# Designing a nanobody against a bacterial cytochrome c

Target, cytochrome c from an Acidobacteriota bacterium: MKRFAKASEFVFLTFLLATGWAGLSASSAQAKEPASTVFDAKCAMCHAKDGSGNTPMGKNMKVPDFRSKAVQSKSNADLATIIEKGKGMMPQYGSQFSKEEINDMVAYIRKLGAKK

Starting nanobody: QVQLQESGGGLVQAGGSLRLSCAASGSTSGIILMGWYRQAPGKEREFVAAISTGGSTKYADSVKGRFTISRDNAKNTVYLQMNSLKPEDTAVYYCAVLSLLRTLTEYWGQGTQVTVSS

Predicted complex (target, then binder):
Amino acid sequence: MKRFAKASEFVFLTFLLATGWAGLSASSAQAKEPASTVFDAKCAMCHAKDGSGNTPMGKNMKVPDFRSKAVQSKSNADLATIIEKGKGMMPQYGSQFSKEEINDMVAYIRKLGAKK
Amino acid sequence: QVQLQESGGGLVQAGGSLRLSCAASGSTSGIILMGWYRQAPGKEREFVAAISTGGSTKYADSVKGRFTISRDNAKNTVYLQMNSLKPEDTAVYYCAVLSLLRTLTEYWGQGTQVTVSS
């Protein structure tokens, strides 16, 4: 019994020292969710899953169709800024998304806009 | 996770005014949009007005110029000032919010009756 208690305390202390691997846990794991999954969860209620804006909320807020020239003529930087900071009725996402995640959404918006 | 309580409905004569209130409680930190819808008997629910956390507003054409939406951010409360009321404004008025945490989610109140007599 005394031997197990001492080993338990030693194992606990060595676990803390093993956190020397912590430099490897630079977690980009949040960027691994598929863009389609993130878009469907956080954007599609207003933009529709296909980016058309054909939802009740999208029509009420008059969101643009991603296939439109008004959307597709904007630069990647301009689209990223709109997502990050918001515009009008569209909320900002900069507090929820990293810059990498915003750029992934821009690429996804391009993909949705390319469908005809 | 968001509860909505409407108040301020009632009976009013045409040309009169009412002020609706909707208080949000619960998990309110994710609220990005608050608004009002209405449903008249035999009609589909229709959009009335919305306001963003940044103060941007949108109105249905039928109420523009007569209705004003506003919010008190400290109280998580949205208001609808309804002036120059018409019998056509008679409906159940629903408060709605959009919340963005993990998922963009829509929450609805139970509604408050507004009746405009001629």
């Amino acid at each position: 019994m005394k031997r197990f208690a001492k080993a338990s305390e030693f194992v606990f202390l060595t676990f803390l020292l093993a956190t020397g691997w912590a430099g490897l846990s630079a977690s980009s794991a949040q960027a691994k969710e598929p863009a389609s999954t993130v878009f469907d969860a956080k954007c599609a209620m207003c933009h529709a899953k296909d980016g058309s804006g054909n939802t009740p909320m999208g029509k009420n807020m008059k969101v643009p169709d991603f296939r439109s020239k008004a959307v597709q003529s904007k630069s990647n930087a301009d689209l990223a800024t709109i997502i990050e900071k918001g515009k009008g009725m569209m909320p900002q996402y900069g507090s929820q998304f990293s810059k990498e995640e915003i750029n992934d959404m821009v690429a996804y918006i391009r993909k949705l806009g390319a469908k005809k | 996770q968001v509860q909505l309580q409407e108040s301020g409905g009632g009976l009013v004569q045409a040309g009169g005014s009412l002020r609706l209130s909707c208080a949000a409680s619960g998990s309110t930190s994710g609220i990005i949009l608050m608004g009002w819808y209405r449903q008249a008997p035999g009609k589909e629910r229709e959009f009335v007005a919305a306001i963003s956390t940044g103060g941007s507003t949108k109105y249905a054409d039928s109420v523009k110029g007569r209705f004003t939406i506003s919010r008190d951010n400290a109280k998580n409360t949205v208001y609808l000032q309804m002036n120059s009321l018409k019998p056509e404004d008679t409906a159940v008025y629903y408060c709605a919010v959009l919340s963005l945490l993990r998922t963009l989610t829509e929450y609805w109140g139970q509604g408050t009756q507004v009746t405009v007599s001629s």

The target site is rich in methionine. Its helices supply Ala41, Lys42, Met45, Met57 and Met61, and its loops add Gly88, Met89, Pro91, Tyr93 and Gln96. The nanobody meets them with its binding loops, CDR1 to CDR3, and part of its framework.

Numbering is sequential along each chain, and residues below belong to the nanobody unless marked as the target's. Each variant is compared with the template, the best design so far. All structures and binding effects are model predictions, so experiments could show something different.

## Positions across the binding loops

Q: What do L33A in CDR1 and R102G in CDR3 do?

A: They are predicted to be highly damaging. In the template, Leu33 rests against target Met89, and the Arg102 backbone hydrogen-bonds to target Lys42. The variant cannot be placed reliably. Alanine may offer too little nonpolar surface, or glycine may loosen the loop.

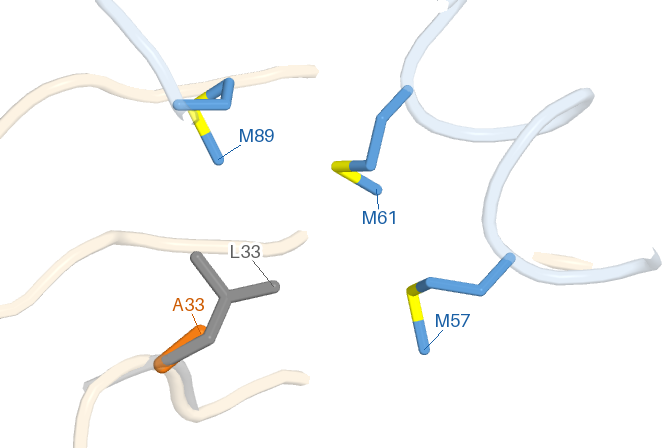
L33A is laid onto the template's pose near target Met57, Met61 and Met89, with the old side chain gray, the new one orange and target residues blue. Here and below, any dashes link polar atoms that lie close in one sampled model; only those that persist from model to model count as bonds in the text.

Q: How do the aromatic swaps L101Y and L104F fare in CDR3?

A: Severe damage is predicted. Leu101 and Leu104 form backbone hydrogen bonds to target Lys42 and Ala41, respectively, and Leu104 also lies against target Lys42 and Met45. Rings might crowd this stretch, though no dependable structure emerges to show it.

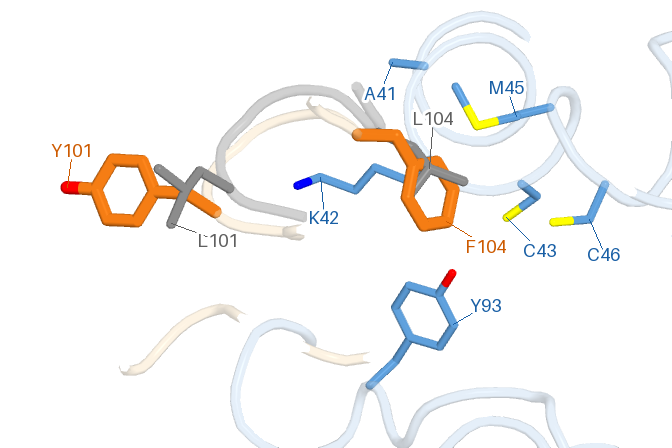
L101Y and L104F appear with target Ala41, Lys42, Met45 and Tyr93.

Q: What about L33I in CDR1 with K58Q in CDR2?

A: This pair is predicted to be advantageous and enters the template. Ile33 keeps the contact with target Met89. Gln58 retains target Met61 and Met89 and adds target Lys62, while Leu104 gains target Cys43. Removing a positive charge near a target lysine may help, but neither swap is tested alone.

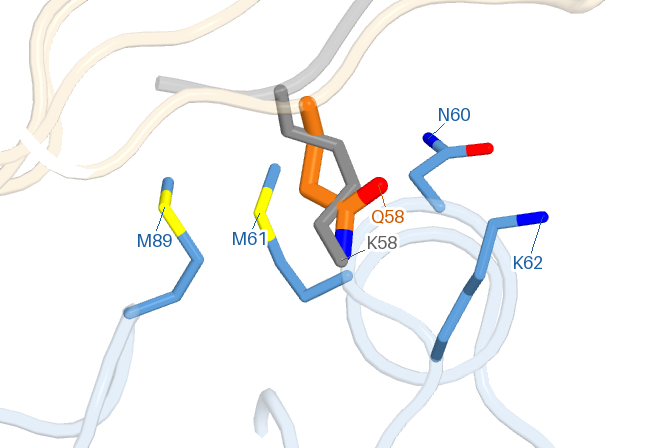
K58Q is shown among target Asn60, Met61, Lys62 and Met89.

Q: What if the reversal I33L accompanies S52F in CDR2?

A: The combination is predicted to be very damaging, leaving the binding arrangement uncertain. Ile33 and Ser52 both touch target Met89. Since the starting design accommodates Leu33, the bulky phenylalanine is the likelier cause.

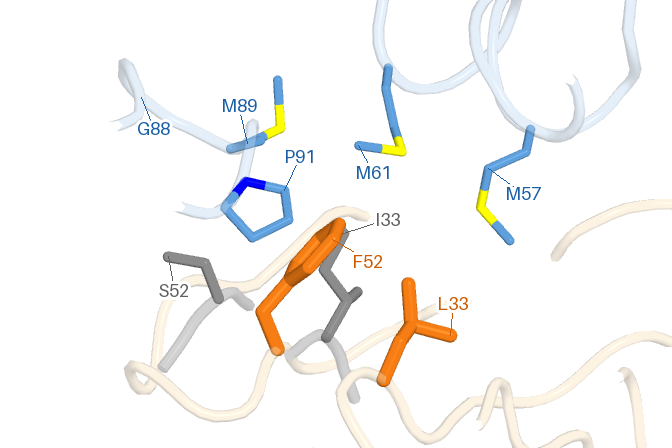
S52F and I33L are drawn with target Met61, Gly88, Met89 and Pro91.

## CDR3 position 100 and CDR2 position 56

Q: How does the template respond to S56R and L100F?

A: Heavy damage is predicted. Ser56 sits against target Gly88, and Leu100 nestles among target Lys42, Tyr93 and Gln96. Either larger replacement might fit poorly, but the variant's placement is too uncertain to tell.

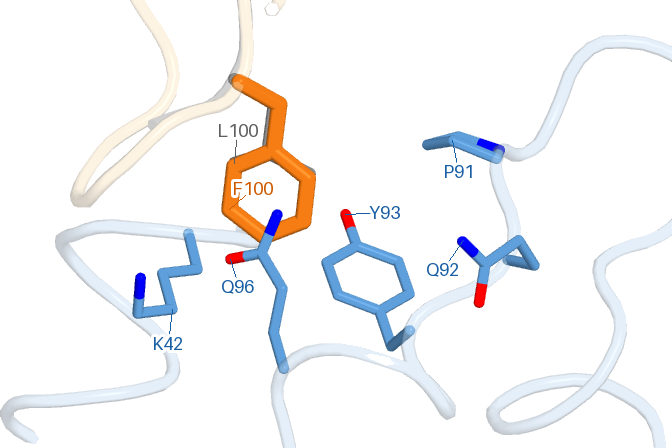
L100F appears beside target Lys42, Tyr93 and Gln96.

Q: And S56N with L100G?

A: These swaps are predicted to be damaging. Asn56 stays against target Gly88 and adds a hydrogen bond to its backbone. Gly100 bonds through its own backbone to target Lys42 but gives up leucine's packing. Elsewhere, Glu106 gains target Met45 and Leu104 loses target Cys43. The new bonds apparently cannot replace the missing side chain.

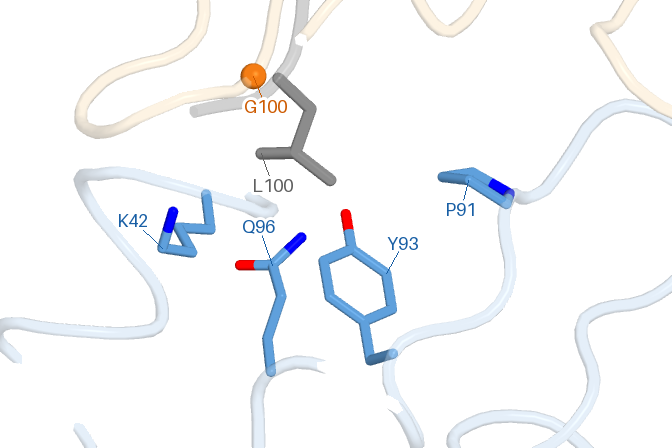
L100G is shown with target Lys42, Pro91, Tyr93 and Gln96.

Q: What follows from L100E and R102V, both in CDR3?

A: The predicted effect is strongly damaging. Glu100 trades leucine's packing for hydrogen bonds to target Lys42 and Gln96. Val102 only grazes that lysine, and the backbone bonds to it from positions 101 and 102 disappear. Thr103 loses target Ala41, and Leu104 loses target Cys43, suggesting that the whole loop is disturbed.

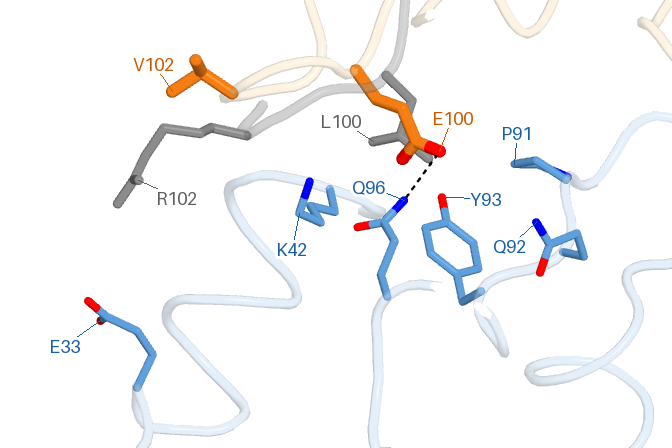
L100E and R102V appear with target Glu33, Lys42, Tyr93 and Gln96.

## The later stretches of CDR2 and CDR3

Q: What happens with the arginine swaps S56R and L104R?

A: They are predicted to be severely damaging, and no trustworthy pose results. In the template, Ser56 touches target Gly88, while Leu104 pairs backbones with target Ala41 and lies against target Lys42, Cys43 and Met45. Long, charged side chains may suit neither spot.

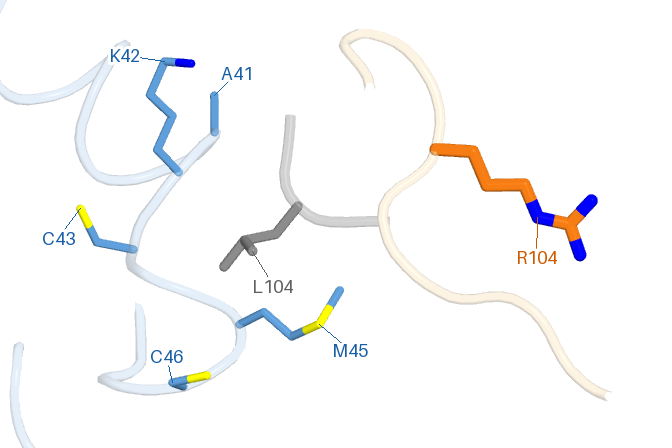
L104R is overlaid on the template's pose near target Ala41, Lys42, Cys43 and Met45.

Q: How do Q58G and T103D fare?

A: This variant is also predicted to be highly damaging, with its contacts unresolved. Glycine removes the side chain that meets target Met61, Lys62 and Met89. Aspartate puts a charge where Thr103 touches the nonpolar target Ala41. Either could be responsible.

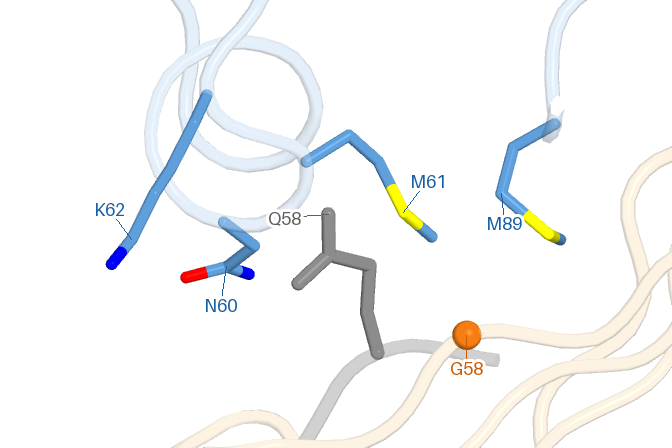
Q58G is drawn near target Asn60, Met61, Lys62 and Met89.

Q: What if Q58G comes with I33L in CDR1 instead?

A: Again the predicted damage is large. Leu33 and Gly58 merely brush target Met89, and position 58 no longer reaches target Met61 or Lys62. Ala50, Ser52 and Thr103 lose target Met61, Met89 and Ala41, respectively. Together, Ile33 and Gln58 seem to help seat the nanobody on the methionines.

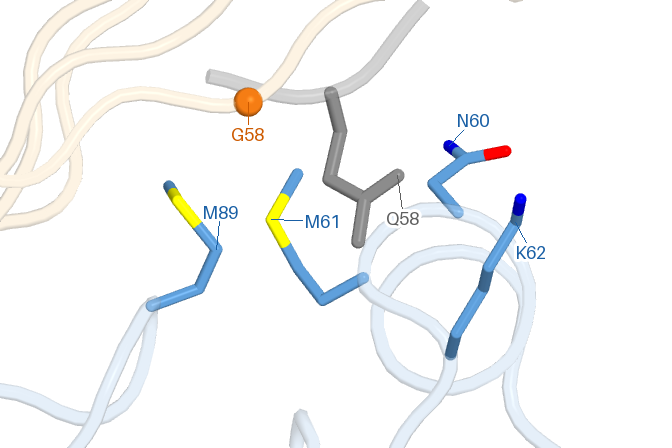
Target Asn60, Met61, Lys62 and Met89 are shown around Q58G.

Q: What is the effect of S56T with L104E?

A: It is predicted to be very damaging, and the complex cannot be modelled with confidence. Threonine adds just a methyl group beside target Gly88. Glutamate is the more drastic change, probably a poor substitute for leucine against target Met45, despite the positive target Lys42 nearby.

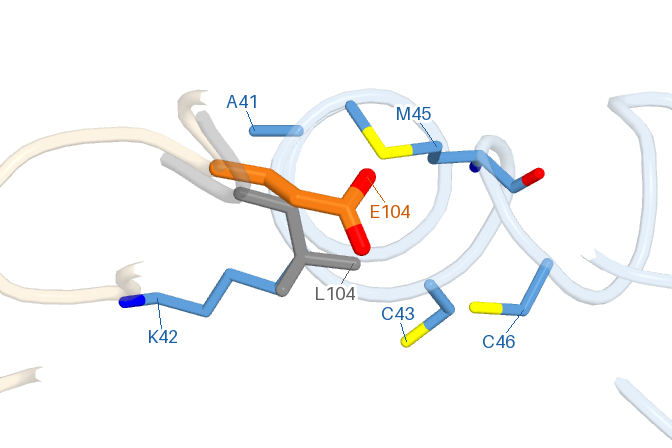
L104E is laid onto the template's pose beside target Ala41, Lys42 and Met45.

Q: What do the hydrophobic swaps T57L and E106F bring?

A: They bring severe predicted damage. In the template, Thr57 hardly reaches target Met89, and Glu106 leans on target Met57. Nonpolar replacements might seem suited to methionines, but no reliable pose emerges, and these contacts do not explain the result.

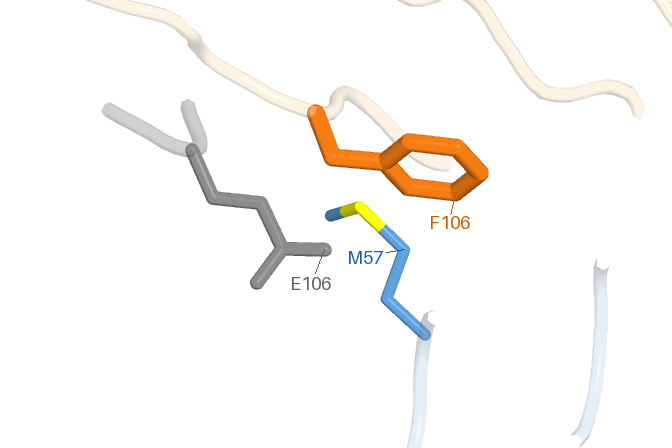
E106F appears next to target Met57.

## Position 32, position 53 and the CDR3 loop

Q: How do the smaller residues of I32T in CDR1 and L101G in CDR3 fare?

A: They are predicted to be advantageous, and both join the template. Thr32 still touches target Pro91, and Gly101 keeps the backbone bond to target Lys42, which needs no side chain. Leu104 loses target Cys43. Glycine may let the loop settle more easily, but the contacts neither explain the gain nor assign it to one swap.

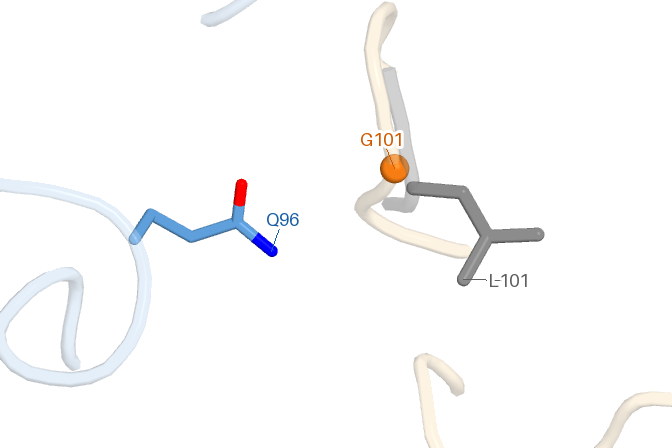
L101G is shown with target Gln96.

Q: What about T53R in CDR2 and S99Q in CDR3?

A: The pair is predicted to be tolerated, with essentially no change, and the template stays as it is. Neither position holds a lasting target contact before or after, which probably explains the neutral result.

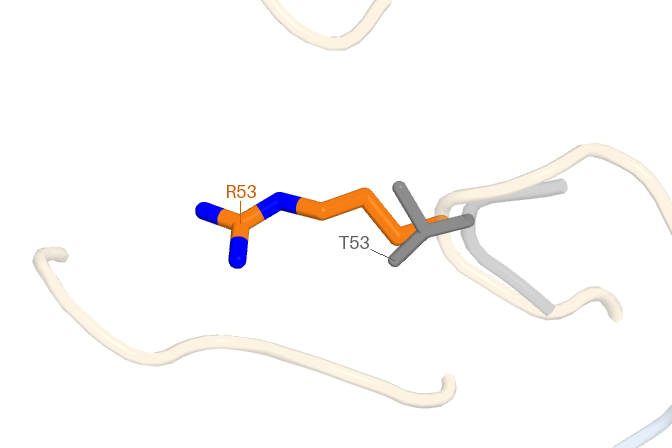
T53R is shown with no target residue close enough to draw.

Q: What comes of L98I and R102I in CDR3?

A: They are predicted to be damaging. Ile98 still meets target Met45 and Met57, and Ile102 keeps the backbone bond to target Lys42, so the contacts offer no explanation. Isoleucine branches close to the backbone and might strain the loop.

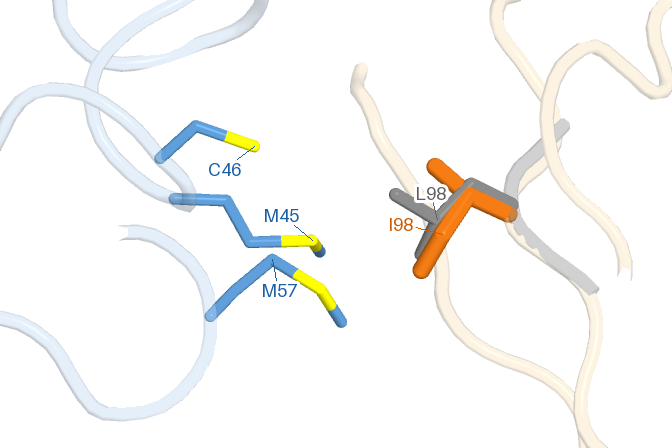
L98I is drawn with target Met45, Cys46 and Met57.

Q: How does CDR3 respond to L100Y and L104Q?

A: The predicted outcome is strongly damaging, with no well-defined binding mode. Tyrosine may be too bulky for leucine's place among target Lys42, Tyr93 and Gln96, and glutamine may be too polar beside target Met45.

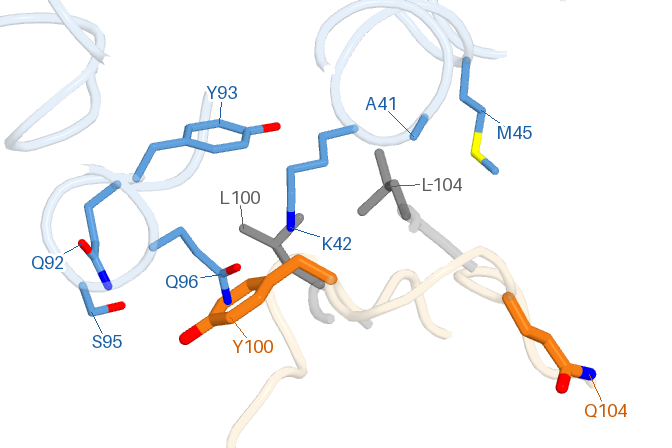
L104Q and L100Y are overlaid on the template's pose near target Lys42, Met45, Tyr93 and Gln96.

## The whole interface

The best design carries I32T, L33I, K58Q and L101G. Together they are predicted to be highly advantageous over the start, and the interface is modelled with confidence.

Final nanobody: QVQLQESGGGLVQAGGSLRLSCAASGSTSGITIMGWYRQAPGKEREFVAAISTGGSTQYADSVKGRFTISRDNAKNTVYLQMNSLKPEDTAVYYCAVLSLGRTLTEYWGQGTQVTVSS

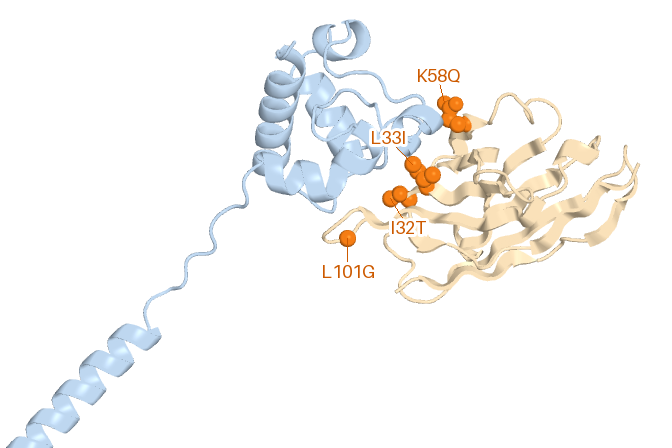
The final complex shows the target in pale blue and the nanobody in pale orange, with side chains that differ from the start as orange spheres.

The predictions favor medium-sized aliphatic side chains in CDR3: Leu98 against target Met45 and Met57, Leu100 among target Lys42, Tyr93 and Gln96, and Leu104 against target Lys42 and Met45. The loop's backbone supplies hydrogen bonds to target Ala41, Lys42 and Gln96. Glycine suffices at 101, while arginine remains preferred at 102.

Around target Met61 and Met89, they favor nonpolar Phe47, Ala50 and Ile33, with neutral Gln58 reaching target Lys62. Small serines at 52 and 56 fit beside target Gly88, and Thr32 covers target Pro91.

They disfavor rings, charges or other departures from leucine at 100 and 104, glycine at 58, and added bulk at 52, 56, 57 or 106. Because every variant pairs two swaps, these preferences for single positions remain inferences.